# Designing a minibinder against CyaY

The target was the iron-sulfur cluster assembly protein CyaY from Candidatus Kinetoplastibacterium.

Target sequence: MKDIEFITLVDNTLEAVEDQINELLNDNIDVDVNINGRVLEILFNDKNHIVITPQIHLKELWLAALKKGGFHYYYDGFKWIDNRGGVDFCDKLSELCSSIVGRNIIIRL

Starting binder sequence: PNFDDYLEFLEAYAMQVPENEEIERLMEELRKKIREYKKAKDPKERKRLEKEIERLFDEIFALIEREKDKLKAANQ

Predicted structure:
Amino acid sequence: MKDIEFITLVDNTLEAVEDQINELLNDNIDVDVNINGRVLEILFNDKNHIVITPQIHLKELWLAALKKGGFHYYYDGFKWIDNRGGVDFCDKLSELCSSIVGRNIIIRL
Amino acid sequence: PNFDDYLEFLEAYAMQVPENEEIERLMEELRKKIREYKKAKDPKERKRLEKEIERLFDEIFALIEREKDKLKAANQ
Repeated sequence: MKDIEFITLVDNTLEAVEDQINELLNDNIDVDVNINGRVLEILFNDKNHIVITPQIHLKELWLAALKKGGFHYYYDGFKWIDNRGGVDFCDKLSELCSSIVGRNIIIRL
Repeated sequence: PNFDDYLEFLEAYAMQVPENEEIERLMEELRKKIREYKKAKDPKERKRLEKEIERLFDEIFALIEREKDKLKAANQ
């Protein structure tokens, strides 16, 4: 995959996540989300950080959740696959958000 | 607490900022304290190590946040 194709894929991914996290405000969830320089930061209740950022030279998308770990994904042409054989990016992000908020949250691309 | 998760978070979170000698030094101290914690059997020693690990985590997190703020300022 060329760098420009990877960057476009990442930009679309981050925008889709940002839009879905912002929709949670309609459900009375205390969350702030922003994108700065291809780093997406989610802050639940002013204390639970989730960060999503690309590693362009590796062609990977990285997800980190405060005190809950870091996860690395590659794109297989269809979805973001965990490098270590875990659940995919959408499932992991959904799990993390759901755990933090205490209700079922689903993020899909 | 699963302190391997703390370390994994910080390793990923630090990728947002340029290499920093103080962050790397503190990360190595954190690794050492986590290893000590895994070997400790005395409940009082384990509790002391937990507090030290939490302080190191907060210090490293704050340093990464400071480096992120420097990047934001440079882009204004």

All structures and binding outcomes here were predicted by computer, not measured.

## Mutant 1: p.Glu54Asp

Under p.Glu54Asp, the predicted interface became weaker than that of the starting design, the current lead. Glu54, in binder helix 3, had formed a salt bridge with target Lys67. Aspartate kept the charge but made no stable contact, probably because it is one methylene shorter. Binder residues Asp5, Glu8 and Met15 each lost a contact too.

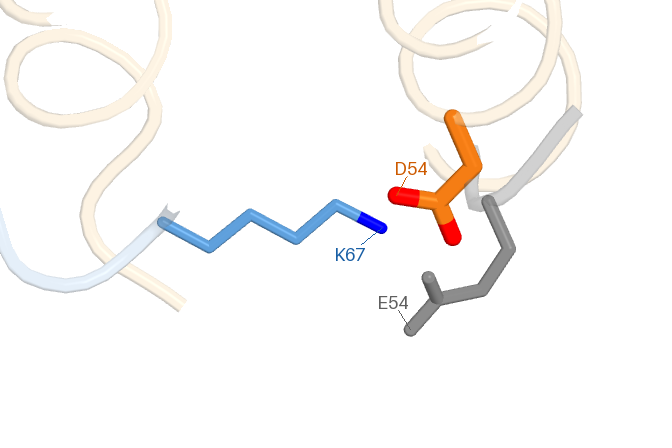
Close-up of p.Glu54Asp, with the old side chain in gray, the new one in orange and target Lys67 in blue. The close-ups each come from a single predicted structure, whose polar contacts are dashed; the description keeps to bonds found in a majority of the models.

## Mutant 2: p.Lys68Leu

In the p.Lys68Leu mutant, predicted recognition of the target was poorer. The binder's Lys68, in helix 3, had paired with target Glu41, whereas uncharged leucine found no lasting partner. The backbone hydrogen bond between binder Asp5 and target Gly69 also disappeared, so the missing salt bridge may have been only part of the cost.

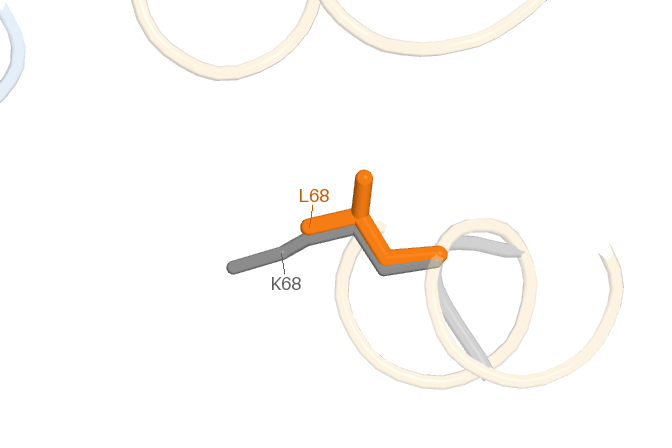
Close-up of p.Lys68Leu, with the earlier binder superimposed on the new pose.

## Mutant 3: p.Glu8Val

Where p.Glu8Val was made, the binder's computed affinity slipped. Glu8, in helix 1, had rested against target Gly69 and formed a salt bridge with target Arg84. Valine lay against the target's Trp62 and Gly70 instead, while binder Asp5 and Met15 lost contacts. A new salt bridge from binder Asp58 to target Lys67 apparently did not compensate.

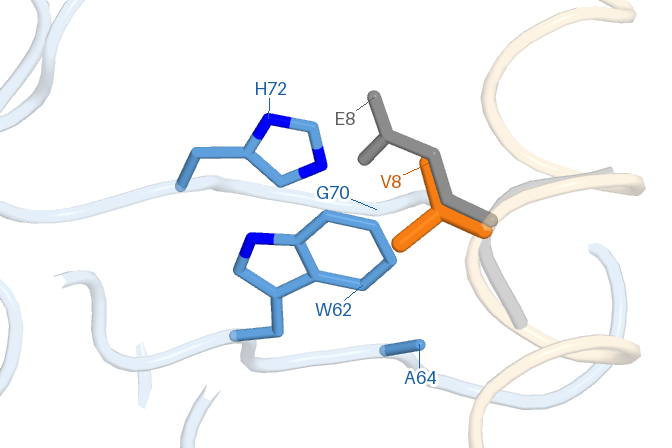
The p.Glu8Val site with target Trp62, Ala64, Gly70 and His72, the earlier binder superimposed on the new pose.

## Mutant 4: p.Phe9Leu

Under p.Phe9Leu, the modelled interface became much weaker. The ring of Phe9, in binder helix 1, had covered target Ala64, Ala65, Leu66 and Gly69. The mutant could not be placed reliably on the target, leaving its contacts unknown. Leucine is hydrophobic too, but may have lacked the broad, flat face needed to cover this patch.

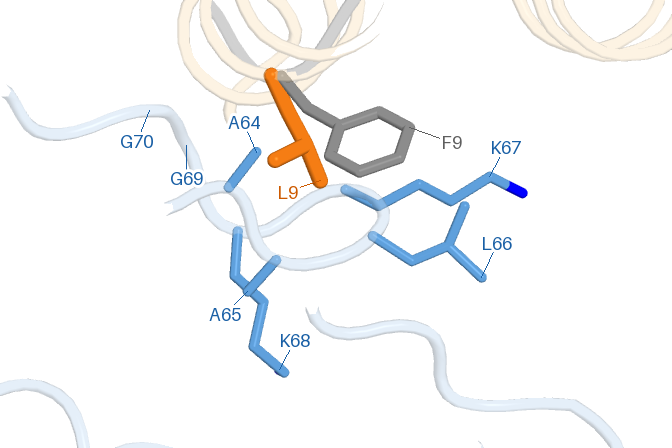
The p.Phe9Leu mutant overlaid on the earlier pose, beside target residues Ala64 through Gly70.

## Mutant 5: p.Tyr6Arg

In the p.Tyr6Arg mutant, predicted recognition was far poorer. Tyr6, in binder helix 1, had leaned against target Lys67. No trustworthy arrangement of the complex emerged with arginine. One possible reason was that the edit exchanged an aromatic surface for a positive charge beside a target loop already carrying Lys67 and Lys68.

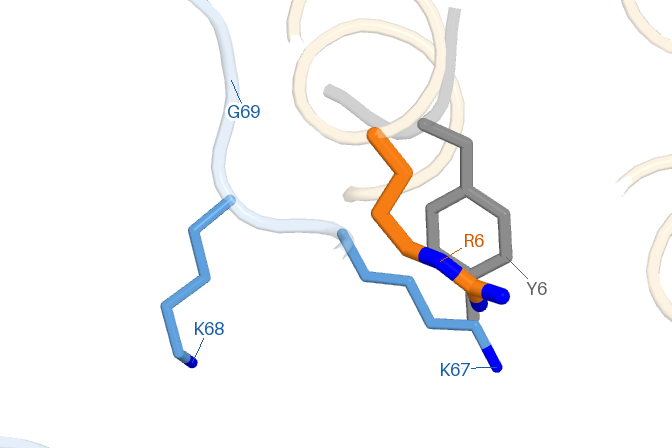
The p.Tyr6Arg mutant overlaid on the earlier pose, beside target Lys67, Lys68 and Gly69.

## Mutant 6: p.Phe61Met

Where p.Phe61Met was made, predicted affinity climbed. Phe61, in binder helix 3, had packed against target His49 and Leu66, and methionine only grazed the same pair. These lighter contacts did not explain the gain, although a flexible side chain might have let its neighbours settle more comfortably. This mutant became the current lead, and subsequent mutants carried Met61.

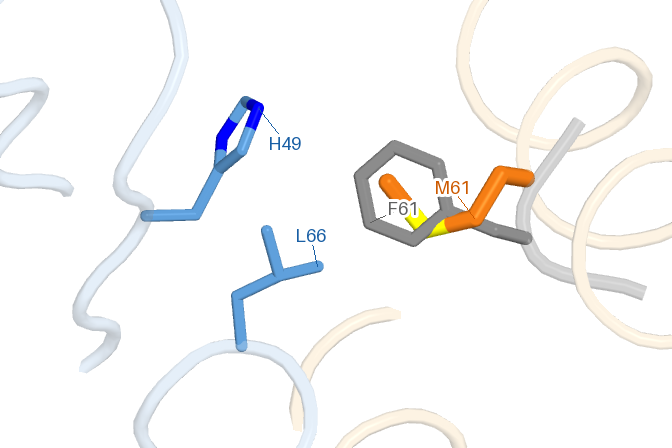
Close-up of p.Phe61Met with target His49 and Leu66.

## Mutant 7: p.Glu8Asp

Under p.Glu8Asp, the computed interface became weaker. In the current lead, binder Glu8 touched target Gly69, hydrogen-bonded to the backbone of Gly70 and paired with Arg84. Aspartate retained only the Gly69 contact, and binder Asp5 lost its backbone hydrogen bond. As at position 54, the negative charge seemed to need glutamate's reach.

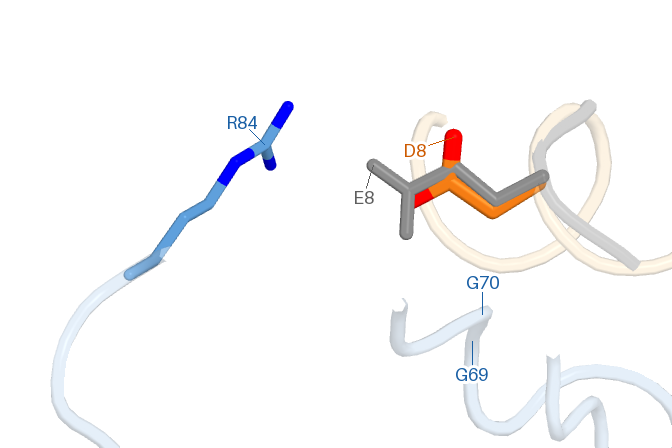
Close-up of p.Glu8Asp with target Gly69, Gly70 and Arg84.

## Mutant 8: p.Phe9Tyr

In the p.Phe9Tyr mutant, modelled recognition was poorer. Tyrosine preserved the ring's contacts with target Ala64, Ala65 and Leu66, but lost the one Phe9 made with target His49 in the current lead. Binder Tyr13 also lost its hydrogen bonds to target Glu41 and His49, suggesting that the added hydroxyl disturbed the fit one helical turn away.

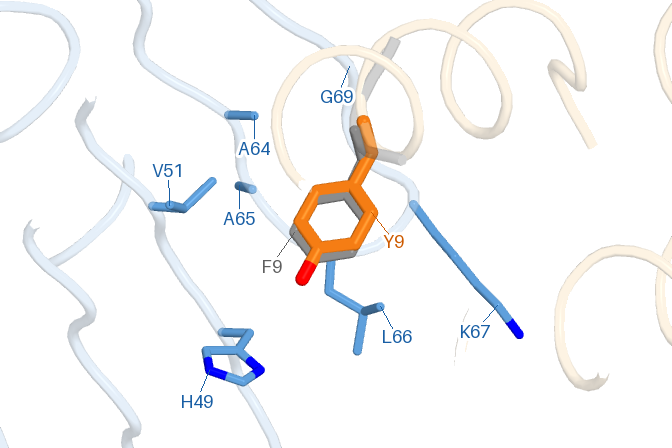
The p.Phe9Tyr site, with target residues including His49, Ala64, Ala65 and Leu66.

## Mutant 9: p.Tyr13Phe

Where p.Tyr13Phe was made, predicted affinity was essentially preserved. Removing the hydroxyl from this helix 1 residue eliminated the hydrogen bonds to target Glu41 and His49, while the ring stayed against target His49 and Val51. Ring packing therefore appeared to matter more than those bonds, whose loss alone probably did not explain mutant 8. The current lead kept Tyr13.

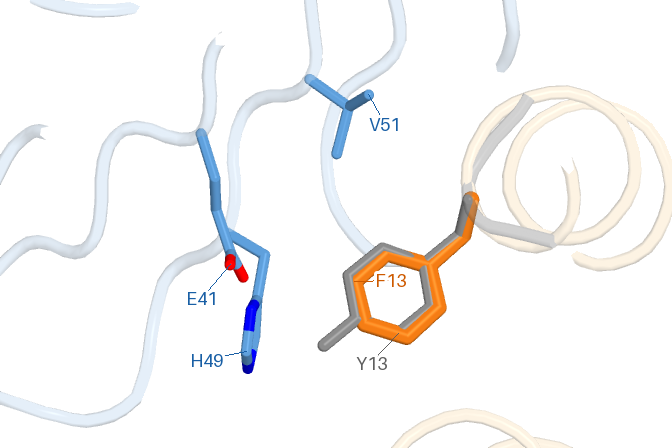
Close-up of p.Tyr13Phe with target Glu41, His49 and Val51.

## Mutant 10: p.Glu65Met

Under p.Glu65Met, the predicted interface became much weaker. Glu65, in binder helix 3, had sat near target Glu41, an apparently unfavorable meeting of negative charges. Methionine removed that pairing and just brushed target His49. The contacts did not account for so large a loss.

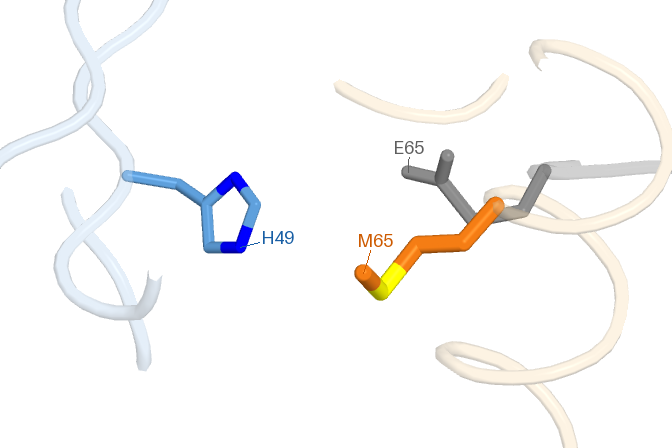
Close-up of p.Glu65Met with target His49.

## Mutant 11: p.Tyr13Glu

In the p.Tyr13Glu mutant, computed recognition was far poorer. Glutamate gave up both the tyrosine's hydrogen bonds and its packing against target His49 and Val51, and placed a negative charge near target Glu41. Binder Met15 also lost contact with target Thr53. Since the hydroxyl had been dispensable, the missing ring and added repulsion were the likelier causes.

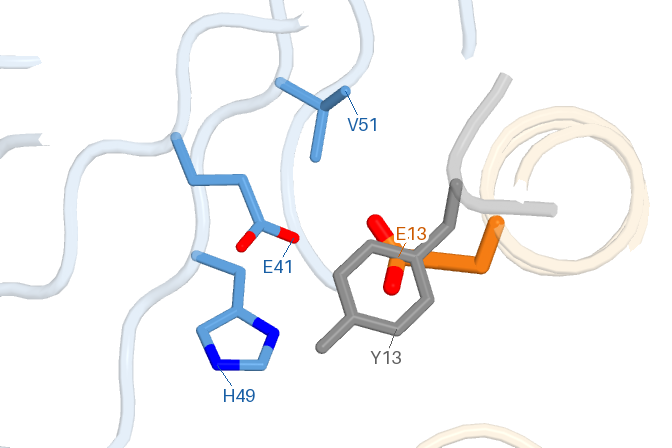
Close-up of p.Tyr13Glu with target Glu41, His49 and Val51.

## Mutant 12: p.Tyr13Arg

Where p.Tyr13Arg was made, predicted affinity fell sharply. Arginine formed a salt bridge with target Glu41 and still touched Val51, but no longer engaged His49. Binder Met15 lost its contacts with target Thr53 and Gln55, and binder Glu65 was no longer close to target Glu41. With both charges faring badly and phenylalanine tolerated, position 13 appeared to need an uncharged aromatic ring.

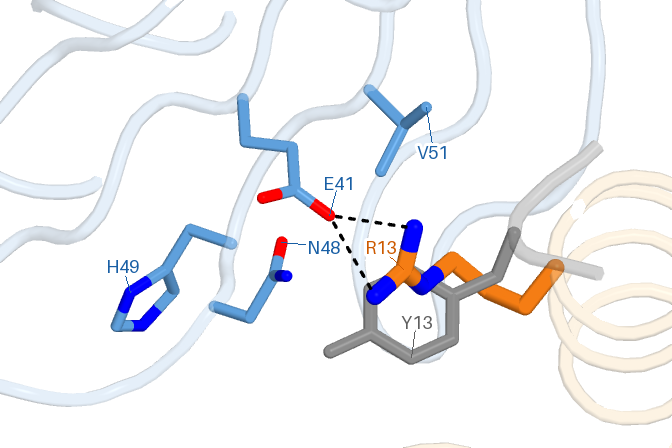
Close-up of p.Tyr13Arg with target Glu41, Asn48, His49 and Val51.

## Mutant 13: p.Asp5Gly

Under p.Asp5Gly, the modelled interface became weaker. Asp5, in binder helix 1, had nestled against target Lys68 and Gly69, sharing a backbone hydrogen bond with the latter. Glycine only skimmed this loop and lost the bond, and the salt bridge from binder Glu8 to target Arg84 vanished. Glycine's flexibility may have loosened this end of the helix.

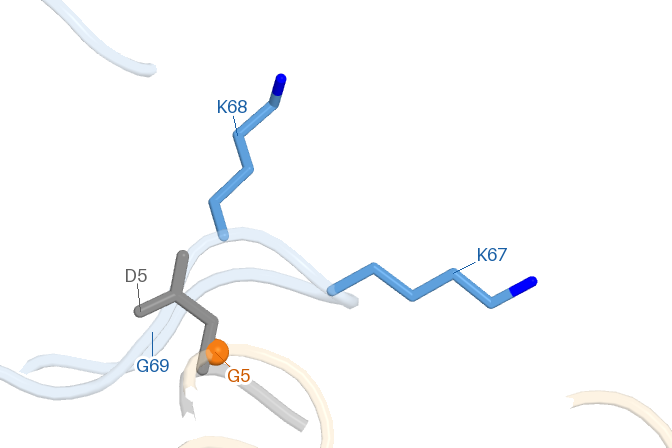
Close-up of p.Asp5Gly with target Lys67, Lys68 and Gly69.

## Mutant 14: p.Asp5Tyr

In the p.Asp5Tyr mutant, predicted recognition was poorer. Tyrosine still lay against target Lys68 and Gly69, but the backbone hydrogen bond was absent. Both removing and enlarging the side chain had now broken a bond between main-chain atoms, suggesting that aspartate helped position the backbone. Its charge may also have suited the target's nearby lysines.

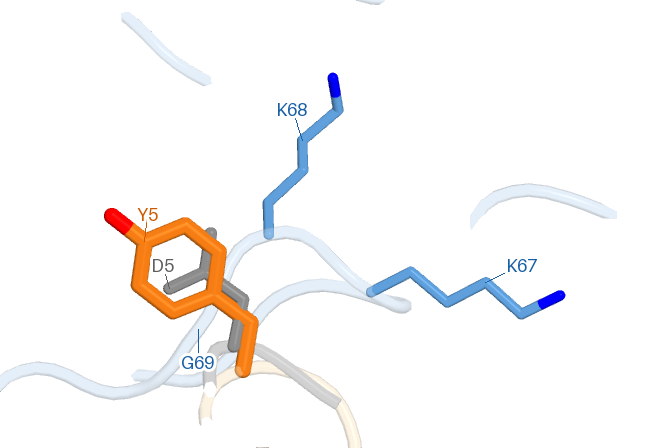
Close-up of p.Asp5Tyr with target Lys67, Lys68 and Gly69.

## Mutant 15: p.Glu8Met

Where p.Glu8Met was made, computed affinity dropped steeply. Methionine touched target Gly69 and Gly70, but replaced neither the hydrogen bond to Gly70 nor the salt bridge to Arg84. Binder Asp5 lost its backbone bond, and binder Met15 its contact with target Gln55. Together with valine and aspartate, this suggested that position 8 needed both length and a carboxylate.

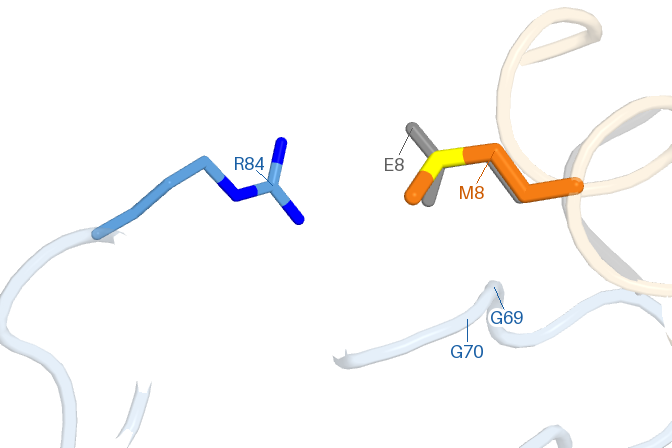
Close-up of p.Glu8Met with target Gly69, Gly70 and Arg84.

## Mutant 16: p.Ala12Ile

Under p.Ala12Ile, the predicted interface became stronger. Ala12, in binder helix 1, had made only glancing contact with target Val51, Thr53, Trp62 and Ala64. Isoleucine packed against the target's Trp62, Ala64 and Gly70, probably filling space over the strands that alanine had left open. This mutant became the current lead.

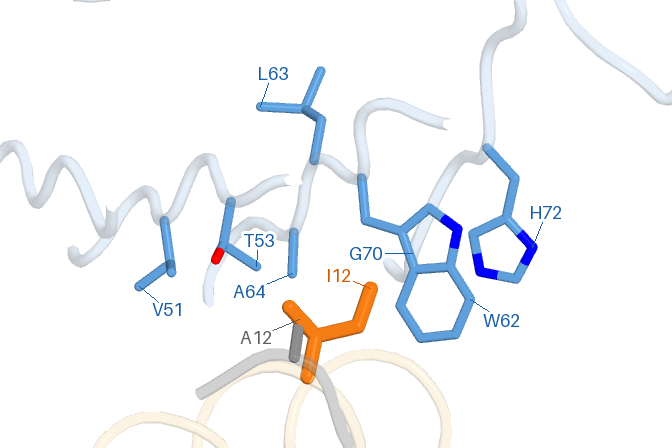
The p.Ala12Ile site, with target residues including Val51, Thr53, Trp62, Ala64 and Gly70.

## The final design and what CyaY wants from a binder

The best design was p.Ala12Ile + p.Phe61Met, which was predicted to bind far better than the starting design and had a confidently modelled interface.

Final binder sequence: PNFDDYLEFLEIYAMQVPENEEIERLMEELRKKIREYKKAKDPKERKRLEKEIERLFDEIMALIEREKDKLKAANQ

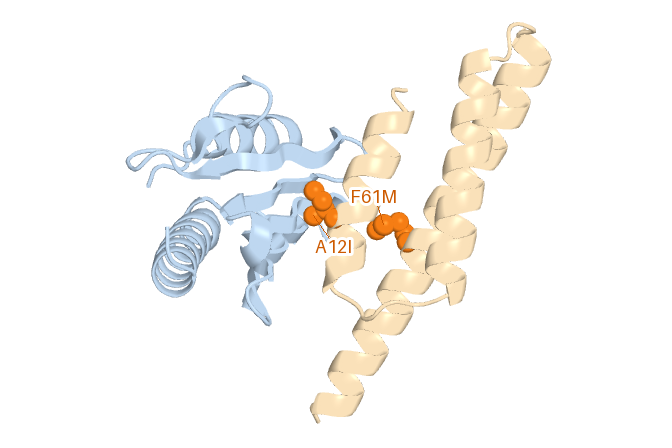
The whole final complex, with the target in pale blue, the binder in pale orange and the changed side chains, Ile12 and Met61, as orange spheres.

The predictions favored a hydrophobic centre on binder helix 1: phenylalanine at position 9 over target Ala64 to Leu66, isoleucine at 12 against target Trp62, and tyrosine or phenylalanine at 13 against target His49 and Val51. On helix 3, methionine suited position 61, beside target Leu66, better than phenylalanine did. The binder's aromatic Tyr6 and Phe57 both met target Lys67, although Phe57 was never varied.

Around this centre, the predictions favored charged binder residues that reached their partners: Glu8 for target Arg84, Glu54 for target Lys67 and Lys68 for target Glu41, with Asp5 bonded through its backbone to target Gly69. They argued against shortening either glutamate, making position 8 or 68 nonpolar, putting glycine or tyrosine at 5, replacing Phe9 even conservatively, or introducing arginine at 6 or either charge at 13. They also favored glutamate over methionine at 65, despite the like charge nearby.